# Changing side chains on a minibinder for a Paenibacillus cytoplasmic protein

The surface our binder covers belongs to a cytoplasmic protein from Paenibacillus, possibly a single domain of it. It is largely polar, assembled from loops, short stretches of strand and the ends of helices, with a few hydrophobic side chains among them. The structures and outcomes here all come from computation, and no affinity has been measured.

Target sequence: MPQYIALLRGINVSGQKIIKMDKLRSLFESLGFTKVSTYIQSGNVIFESDEMDPKVLRDRIVQELLTQLTFDIPVIIRTPIELQEVVQHSPYPTVNADANEQRYVTLLSQAPTDAALVKLLTAQSEVDEYQVRGLTVYLLIRKNYGDSKFSNNFIEKKLGVAATTRNWETVNKLIQLAGDAAE

Starting binder, 67 residues: MKYEDLSKEEKKQIDKFFKYPDFQLEGIKKYGKPAIDVLKKIAEEKGLEWLKELVEDLEELYKERYE

Co-folded model of the target and the binder:
Amino acid sequence: MPQYIALLRGINVSGQKIIKMDKLRSLFESLGFTKVSTYIQSGNVIFESDEMDPKVLRDRIVQELLTQLTFDIPVIIRTPIELQEVVQHSPYPTVNADANEQRYVTLLSQAPTDAALVKLLTAQSEVDEYQVRGLTVYLLIRKNYGDSKFSNNFIEKKLGVAATTRNWETVNKLIQLAGDAAE
Amino acid sequence: MKYEDLSKEEKKQIDKFFKYPDFQLEGIKKYGKPAIDVLKKIAEEKGLEWLKELVEDLEELYKERYE
Repeated sequence: MPQYIALLRGINVSGQKIIKMDKLRSLFESLGFTKVSTYIQSGNVIFESDEMDPKVLRDRIVQELLTQLTFDIPVIIRTPIELQEVVQHSPYPTVNADANEQRYVTLLSQAPTDAALVKLLTAQSEVDEYQVRGLTVYLLIRKNYGDSKFSNNFIEKKLGVAATTRNWETVNKLIQLAGDAAE
Repeated sequence: MKYEDLSKEEKKQIDKFFKYPDFQLEGIKKYGKPAIDVLKKIAEEKGLEWLKELVEDLEELYKERYE
């Protein structure tokens, strides 16, 4: 049965869109998904479904969140293989600890237009770097993500697509957890 | 009591965690146990159930990684 990872955008932030993880698991189970597990409160859900079309999965999850919880939450769907490819294709394979480098990925809901890519590519920082590859914006942050101009909102605004951001550790943990759940 | 009713300083202590995409993991790494204890005090004094639950998760994650 195909395995998927749903990455929810913007839940449990500053008292907004509060969802308990046991409720989130129940919601996914109510859609007929199996082997449902969650990782941390930012909303990462590993599950199995016979559905082969990730857009159908996304739309069902979004609609159910709206119906059961009244929350309009964008959802990004990836397979474990797609996340492995995100990691393998990073332009930042290592970090320099002396420079306080931290890696993040912003996962895009769909491909941006060429015009939107140009808008993002004019944005520069003296300290932080990014590269766009396919459906991923790779971030190399040298001080503090919280102070970087390359926030999830900024990238969404420039690219005109919904997106969600995770740190490097979370992406690798999700790959590991998905591998464990398949056994 | 709701988040909107908190003081500016209380909101600041909470909101600094949410500047990060993986706020639980990044918050415990960056701010450590003292910041978790501040959030715990706010949650207890103001009766904010969602914040109490966040603090319980933060304490558990902190213990697993750093103790």

On the target, the patch takes in the loop from N12 to K20, the segment from Y39 to S42, the stretch around Y145 and the run from T165 to T170. The binder meets it mainly with helices 2 and 4 and the loop leading into helix 2. Each mutant carries one change to the binder and is compared with the current lead, the best design so far.

## 1. Q24K

Binder Q24, in helix 2, lies against target Q41 and hydrogen-bonds to its backbone. Q24K is predicted to make the design bind much worse. The mutant has no reliable docked arrangement, so there are no new contacts to read. A longer, charged side chain may fit poorly where a neutral amide meets the target's main chain.

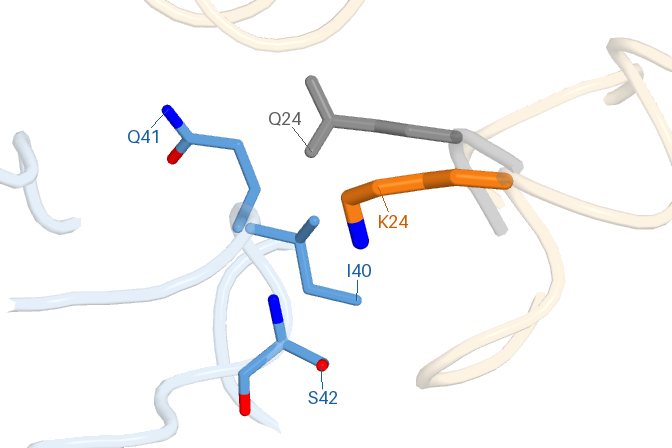
Q24K beside target I40, Q41 and S42, with the old side chain in gray, the new one in orange and target residues in blue. Dashes in these pictures mark polar contacts in a single prediction; only those that persist from model to model count as bonds in the text.

## 2. Y20E

In the loop before helix 2, binder Y20 hydrogen-bonds to target N144 and rests on N144, Y145 and G146. Y20E is expected to improve binding greatly, and it becomes the current lead.

E20 keeps only the contact with target Y145, but its neighbors rearrange. Binder F18 trades its packing on target V13 and S14 for a main-chain hydrogen bond with S14 and contact with Q41. Binder D22 gains a hydrogen bond to target S42, while binder D15 loses one to S14. Glutamate perhaps lets the loop settle more favorably.

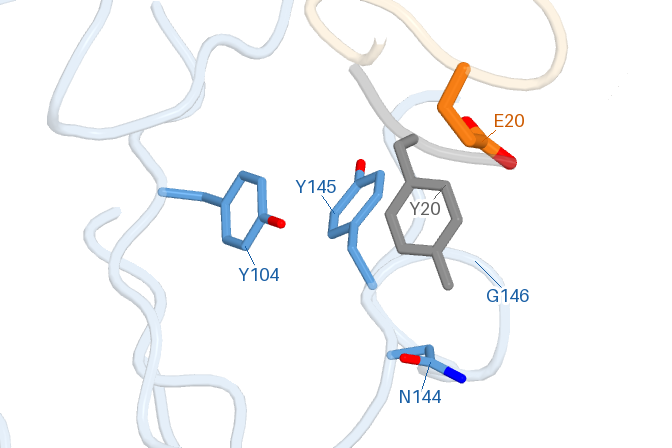
Y20E with target Y104, N144, Y145 and G146.

## 3. D22R

Binder D22, in the same loop, hydrogen-bonds to target S42, T170 and the backbone of N167, and also touches R166. The modeled complex suggests that D22R loosens binding severely. No trustworthy placement emerges for this mutant. A short carboxylate suits a cluster of hydroxyl and backbone donors, and arginine probably both crowds the site and fails to accept their hydrogen bonds.

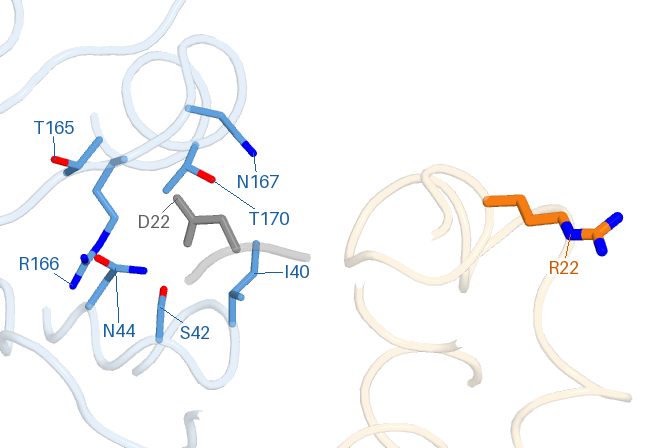
D22R laid onto the earlier design's pose, with target residues including S42, R166, N167 and T170.

## 4. L54V

Binder L54, in helix 4, sits against target N12 and I18, and its backbone hydrogen-bonds to target Q41. After L54V, the predicted interface is plausibly far less stable. Here too the binder's position is uncertain. Valine is shorter and less comfortable in a helix, so it may fall short of target I18 or disturb the binder's own fold.

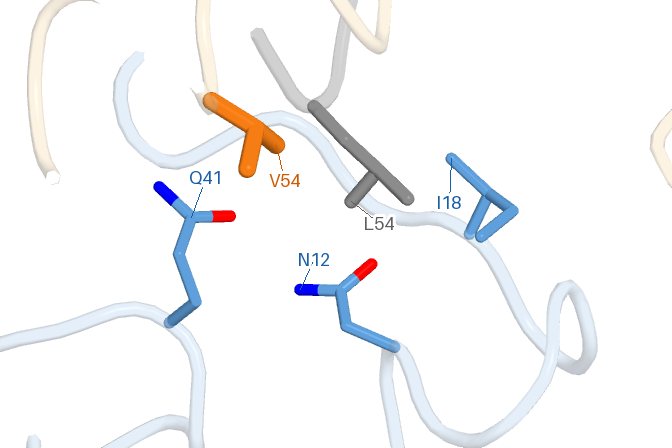
L54V with target N12, I18 and Q41.

## 5. E4S

Near the binder's N terminus, loop residue E4 hydrogen-bonds to target Q16. Here E4S lowers predicted binding. S4 makes no lasting contact with the target, presumably because serine cannot span the distance. Farther away, binder E26 gains a salt bridge to target K143, while binder Q24 and D57 lose packing on target Q41 and K20, respectively.

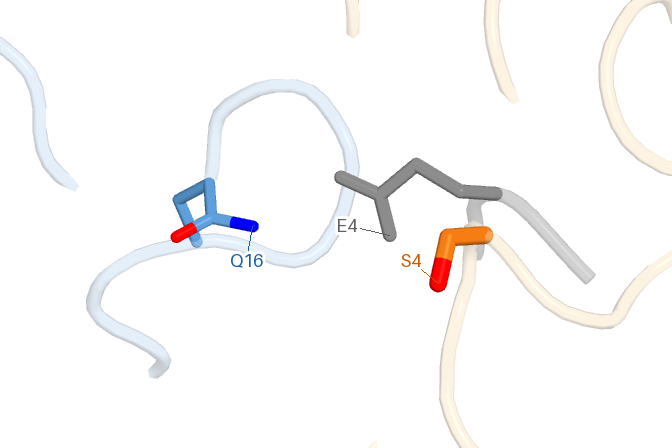
E4S with target Q16.

## 6. L58F

Binder L58, in helix 4, only grazes target Q41. L58F makes the binder a much poorer partner in the prediction. F58 finds no persistent target contact, and binder D57 loses its packing on target K20, although binder R65 picks up a salt bridge with target E169. With so little direct contact at stake, I suspect that leucine's shape helps position helix 4.

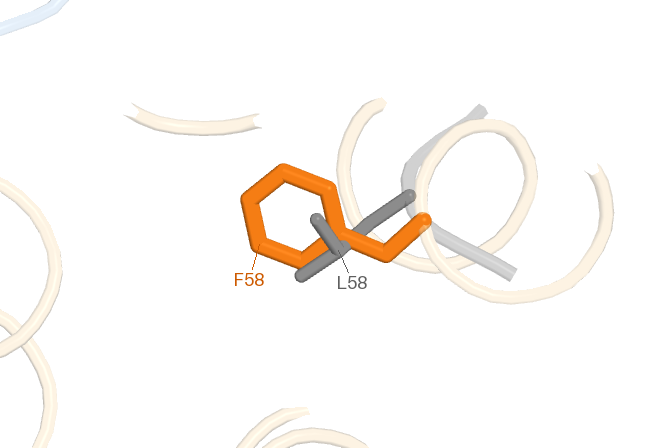
L58F, with the old binder laid onto the new pose and no target residue near enough to draw.

## 7. P21I

Binder P21, in the loop before helix 2, leans on target V13. P21I is expected to weaken binding sharply. I21 touches target T165 instead, and binder E26 gains contact with target Y104, but binder Q24 and D57 lose packing on target Q41 and K20. Proline restricts the backbone, and that stiffness may hold the loop in a shape that isoleucine cannot maintain.

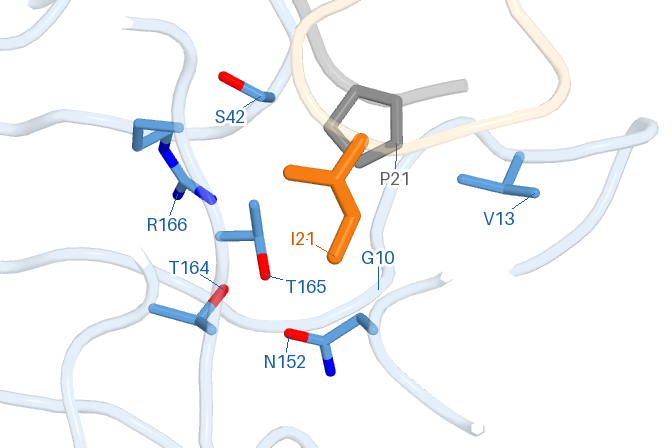
P21I among target residues including V13, N152, T165 and R166.

## 8. E20Q

Binder E20 rests against target Y145, and E20Q removes its charge at nearly constant size. The model suggests a much looser complex than with the current lead. Q20 still touches target Y145, while the same exchange seen with L58F occurs at binder D57 and R65. Since glutamate outperforms both tyrosine and glutamine, negative charge seems to matter, though no salt bridge from E20 appears to explain why.

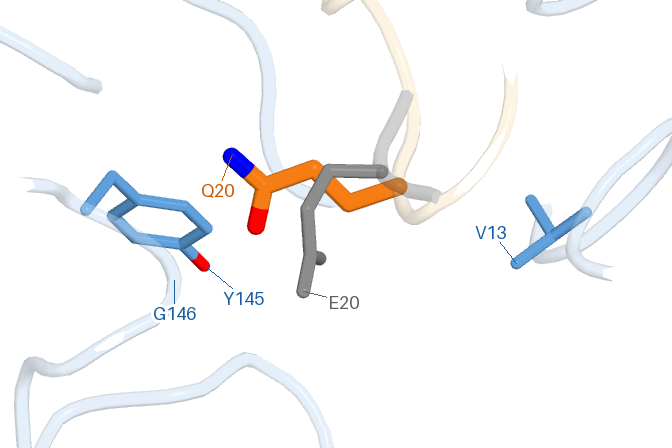
E20Q with target V13, Y145 and G146.

## 9. D57I

From helix 4, binder D57 forms a salt bridge with target K20, hydrogen-bonds to the backbone of target M21, and touches target Q41. With D57I, the computed interface is plausibly much less stable. I57 lies against target I40 and Q41, and binder L54 loses its contact with target I18 and its hydrogen bond to Q41. The new hydrophobic contact apparently cannot replace a carboxylate that satisfies both a lysine and a backbone amide.

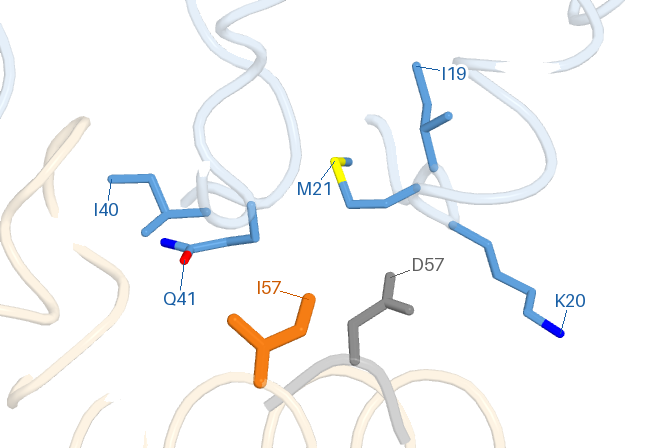
D57I with target I19, K20, M21, I40 and Q41.

## 10. F23M

Binder F23, at the start of helix 2, has no consistent target contact in the current lead. Here F23M raises predicted binding substantially, and the mutant takes over as the current lead, with Y20E retained.

M23 settles against target G146. Binder K19 now also touches G146, hydrogen-bonds to its backbone and forms a salt bridge with target D147, while binder Q24 loses contact with target Q41. Glycine leaves the main chain exposed, and a flexible methionine may fit against it better than a rigid ring, bringing K19 within reach of its partners.

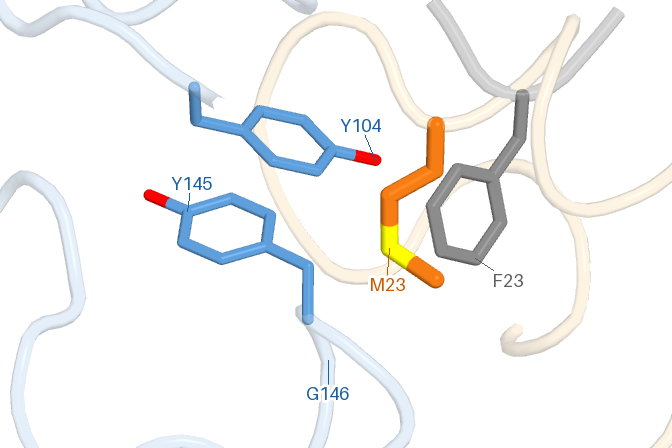
F23M with target Y104, Y145 and G146.

## 11. Q24M

In the current lead, binder Q24 lies against target I40. Q24M is predicted to make the design bind far worse. M24 moves to target Q41, and contacts from binder F18 to target Q41, L25 to target I40, and E26 to target Q102 disappear despite gains elsewhere. With lysine also disfavored, glutamine's neutral amide seems to suit this spot, although it makes no hydrogen bond to the target in this lead.

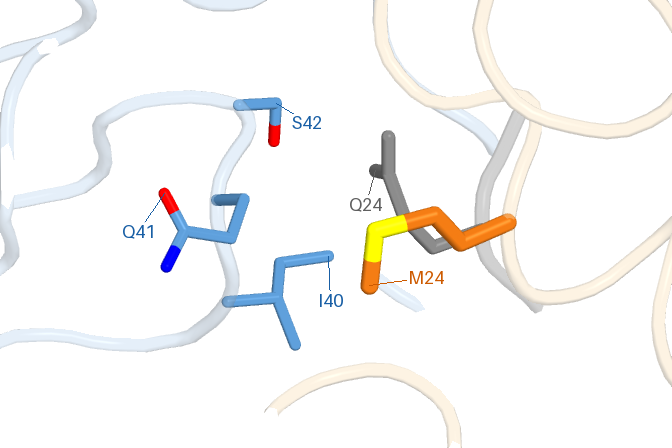
Q24M with target I40, Q41 and S42.

## 12. L58N

Binder L58 now hydrogen-bonds to target Q41 through its backbone. L58N is expected to weaken binding greatly. N58 holds no stable target contact. Binder Q24 recovers its hydrogen bond to the backbone of target Q41, but binder F18, E20 and E26 lose contacts with target Q41, S151 and Q102, respectively. Asparagine could offer the same backbone, so the side chain probably acts indirectly, through the helix's shape or packing.

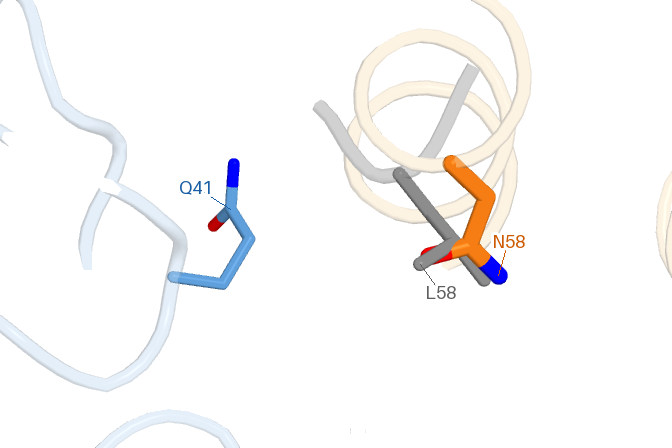
L58N with target Q41.

## 13. L25R

Binder L25, in helix 2, nestles against target I40 and E169. The modeled complex suggests that L25R loosens binding markedly. R25 hydrogen-bonds to target Y39 and still touches E169, but forms no salt bridge with it. Both it and binder Q24 lose contact with target I40. Covering that isoleucine with a hydrophobic side chain is probably worth more than the added hydrogen bond.

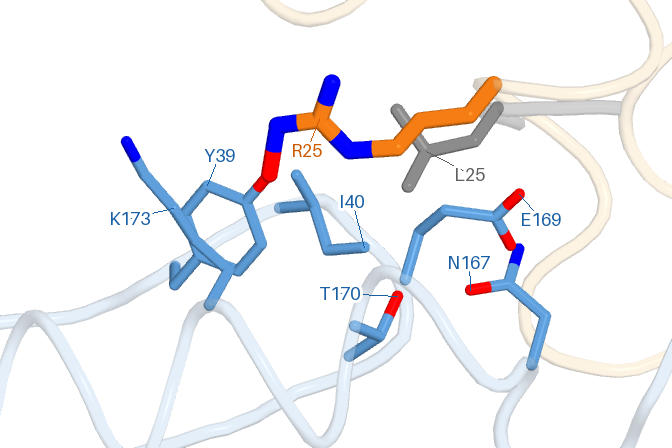
L25R with target residues including Y39, I40, E169 and K173.

## 14. D57S

Binder D57 still pairs with target K20, bonds to the backbone of target M21 and touches target Q41. After D57S, the modeled interface is plausibly less stable. S57 keeps only the Q41 contact, and binder E53 forms a salt bridge with target K20 as binder E56 loses one. That compensation may explain why serine costs less than isoleucine did against the earlier lead, but neither reproduces aspartate's polar contacts.

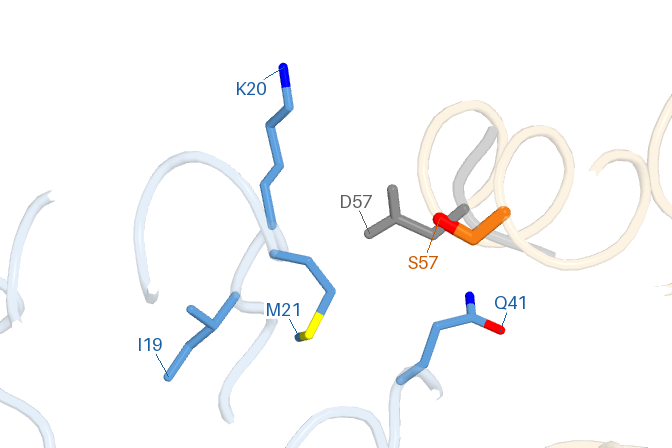
D57S with target I19, K20, M21 and Q41.

## 15. L58E

Binder L58 again starts from its backbone hydrogen bond to target Q41. Here L58E lowers computed binding steeply. E58 does hydrogen-bond to Q41, yet binder F18 loses contact with that residue and binder K19 loses its hold on target G146. Aromatic, amide and acidic replacements all fare poorly, which suggests that leucine supports the binder's geometry in a way its target contacts do not reveal.

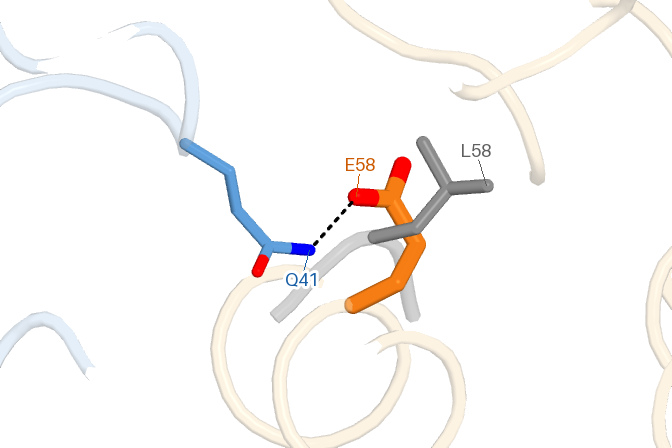
L58E with target Q41.

## What this target wants from a binder

The best design carries Y20E and F23M. Its interface is modeled with confidence, and it is predicted to bind far better than the starting design.

Final binder: MKYEDLSKEEKKQIDKFFKEPDMQLEGIKKYGKPAIDVLKKIAEEKGLEWLKELVEDLEELYKERYE

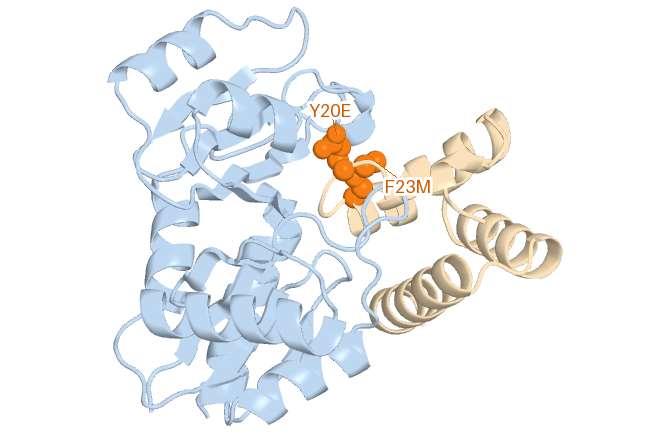
The whole final complex, with the target in pale blue, the binder in pale orange and the side chains that differ from the start as orange spheres.

The predictions favor two short acidic anchors on the binder: D22 for target S42, T170 and the N167 backbone, and D57 for target K20 and the M21 backbone. Around the first, they favor glutamate at 20, proline at 21, glutamine at 24 and a flexible methionine at 23, which meets target G146 alongside binder K19. Leucines at 25 and 54 cover target I40 and I18, leucine at 58 seems to have a structural role, and glutamate at 4 reaches target Q16.

The predictions argue against positive charge at binder positions 22, 24 and 25, removing the acid at 4, 20 or 57, rings at 20, 23 or 58, and shortening L54. They also counsel against judging a change by its own new contact, since an added hydrogen bond can come with losses across the rest of the interface.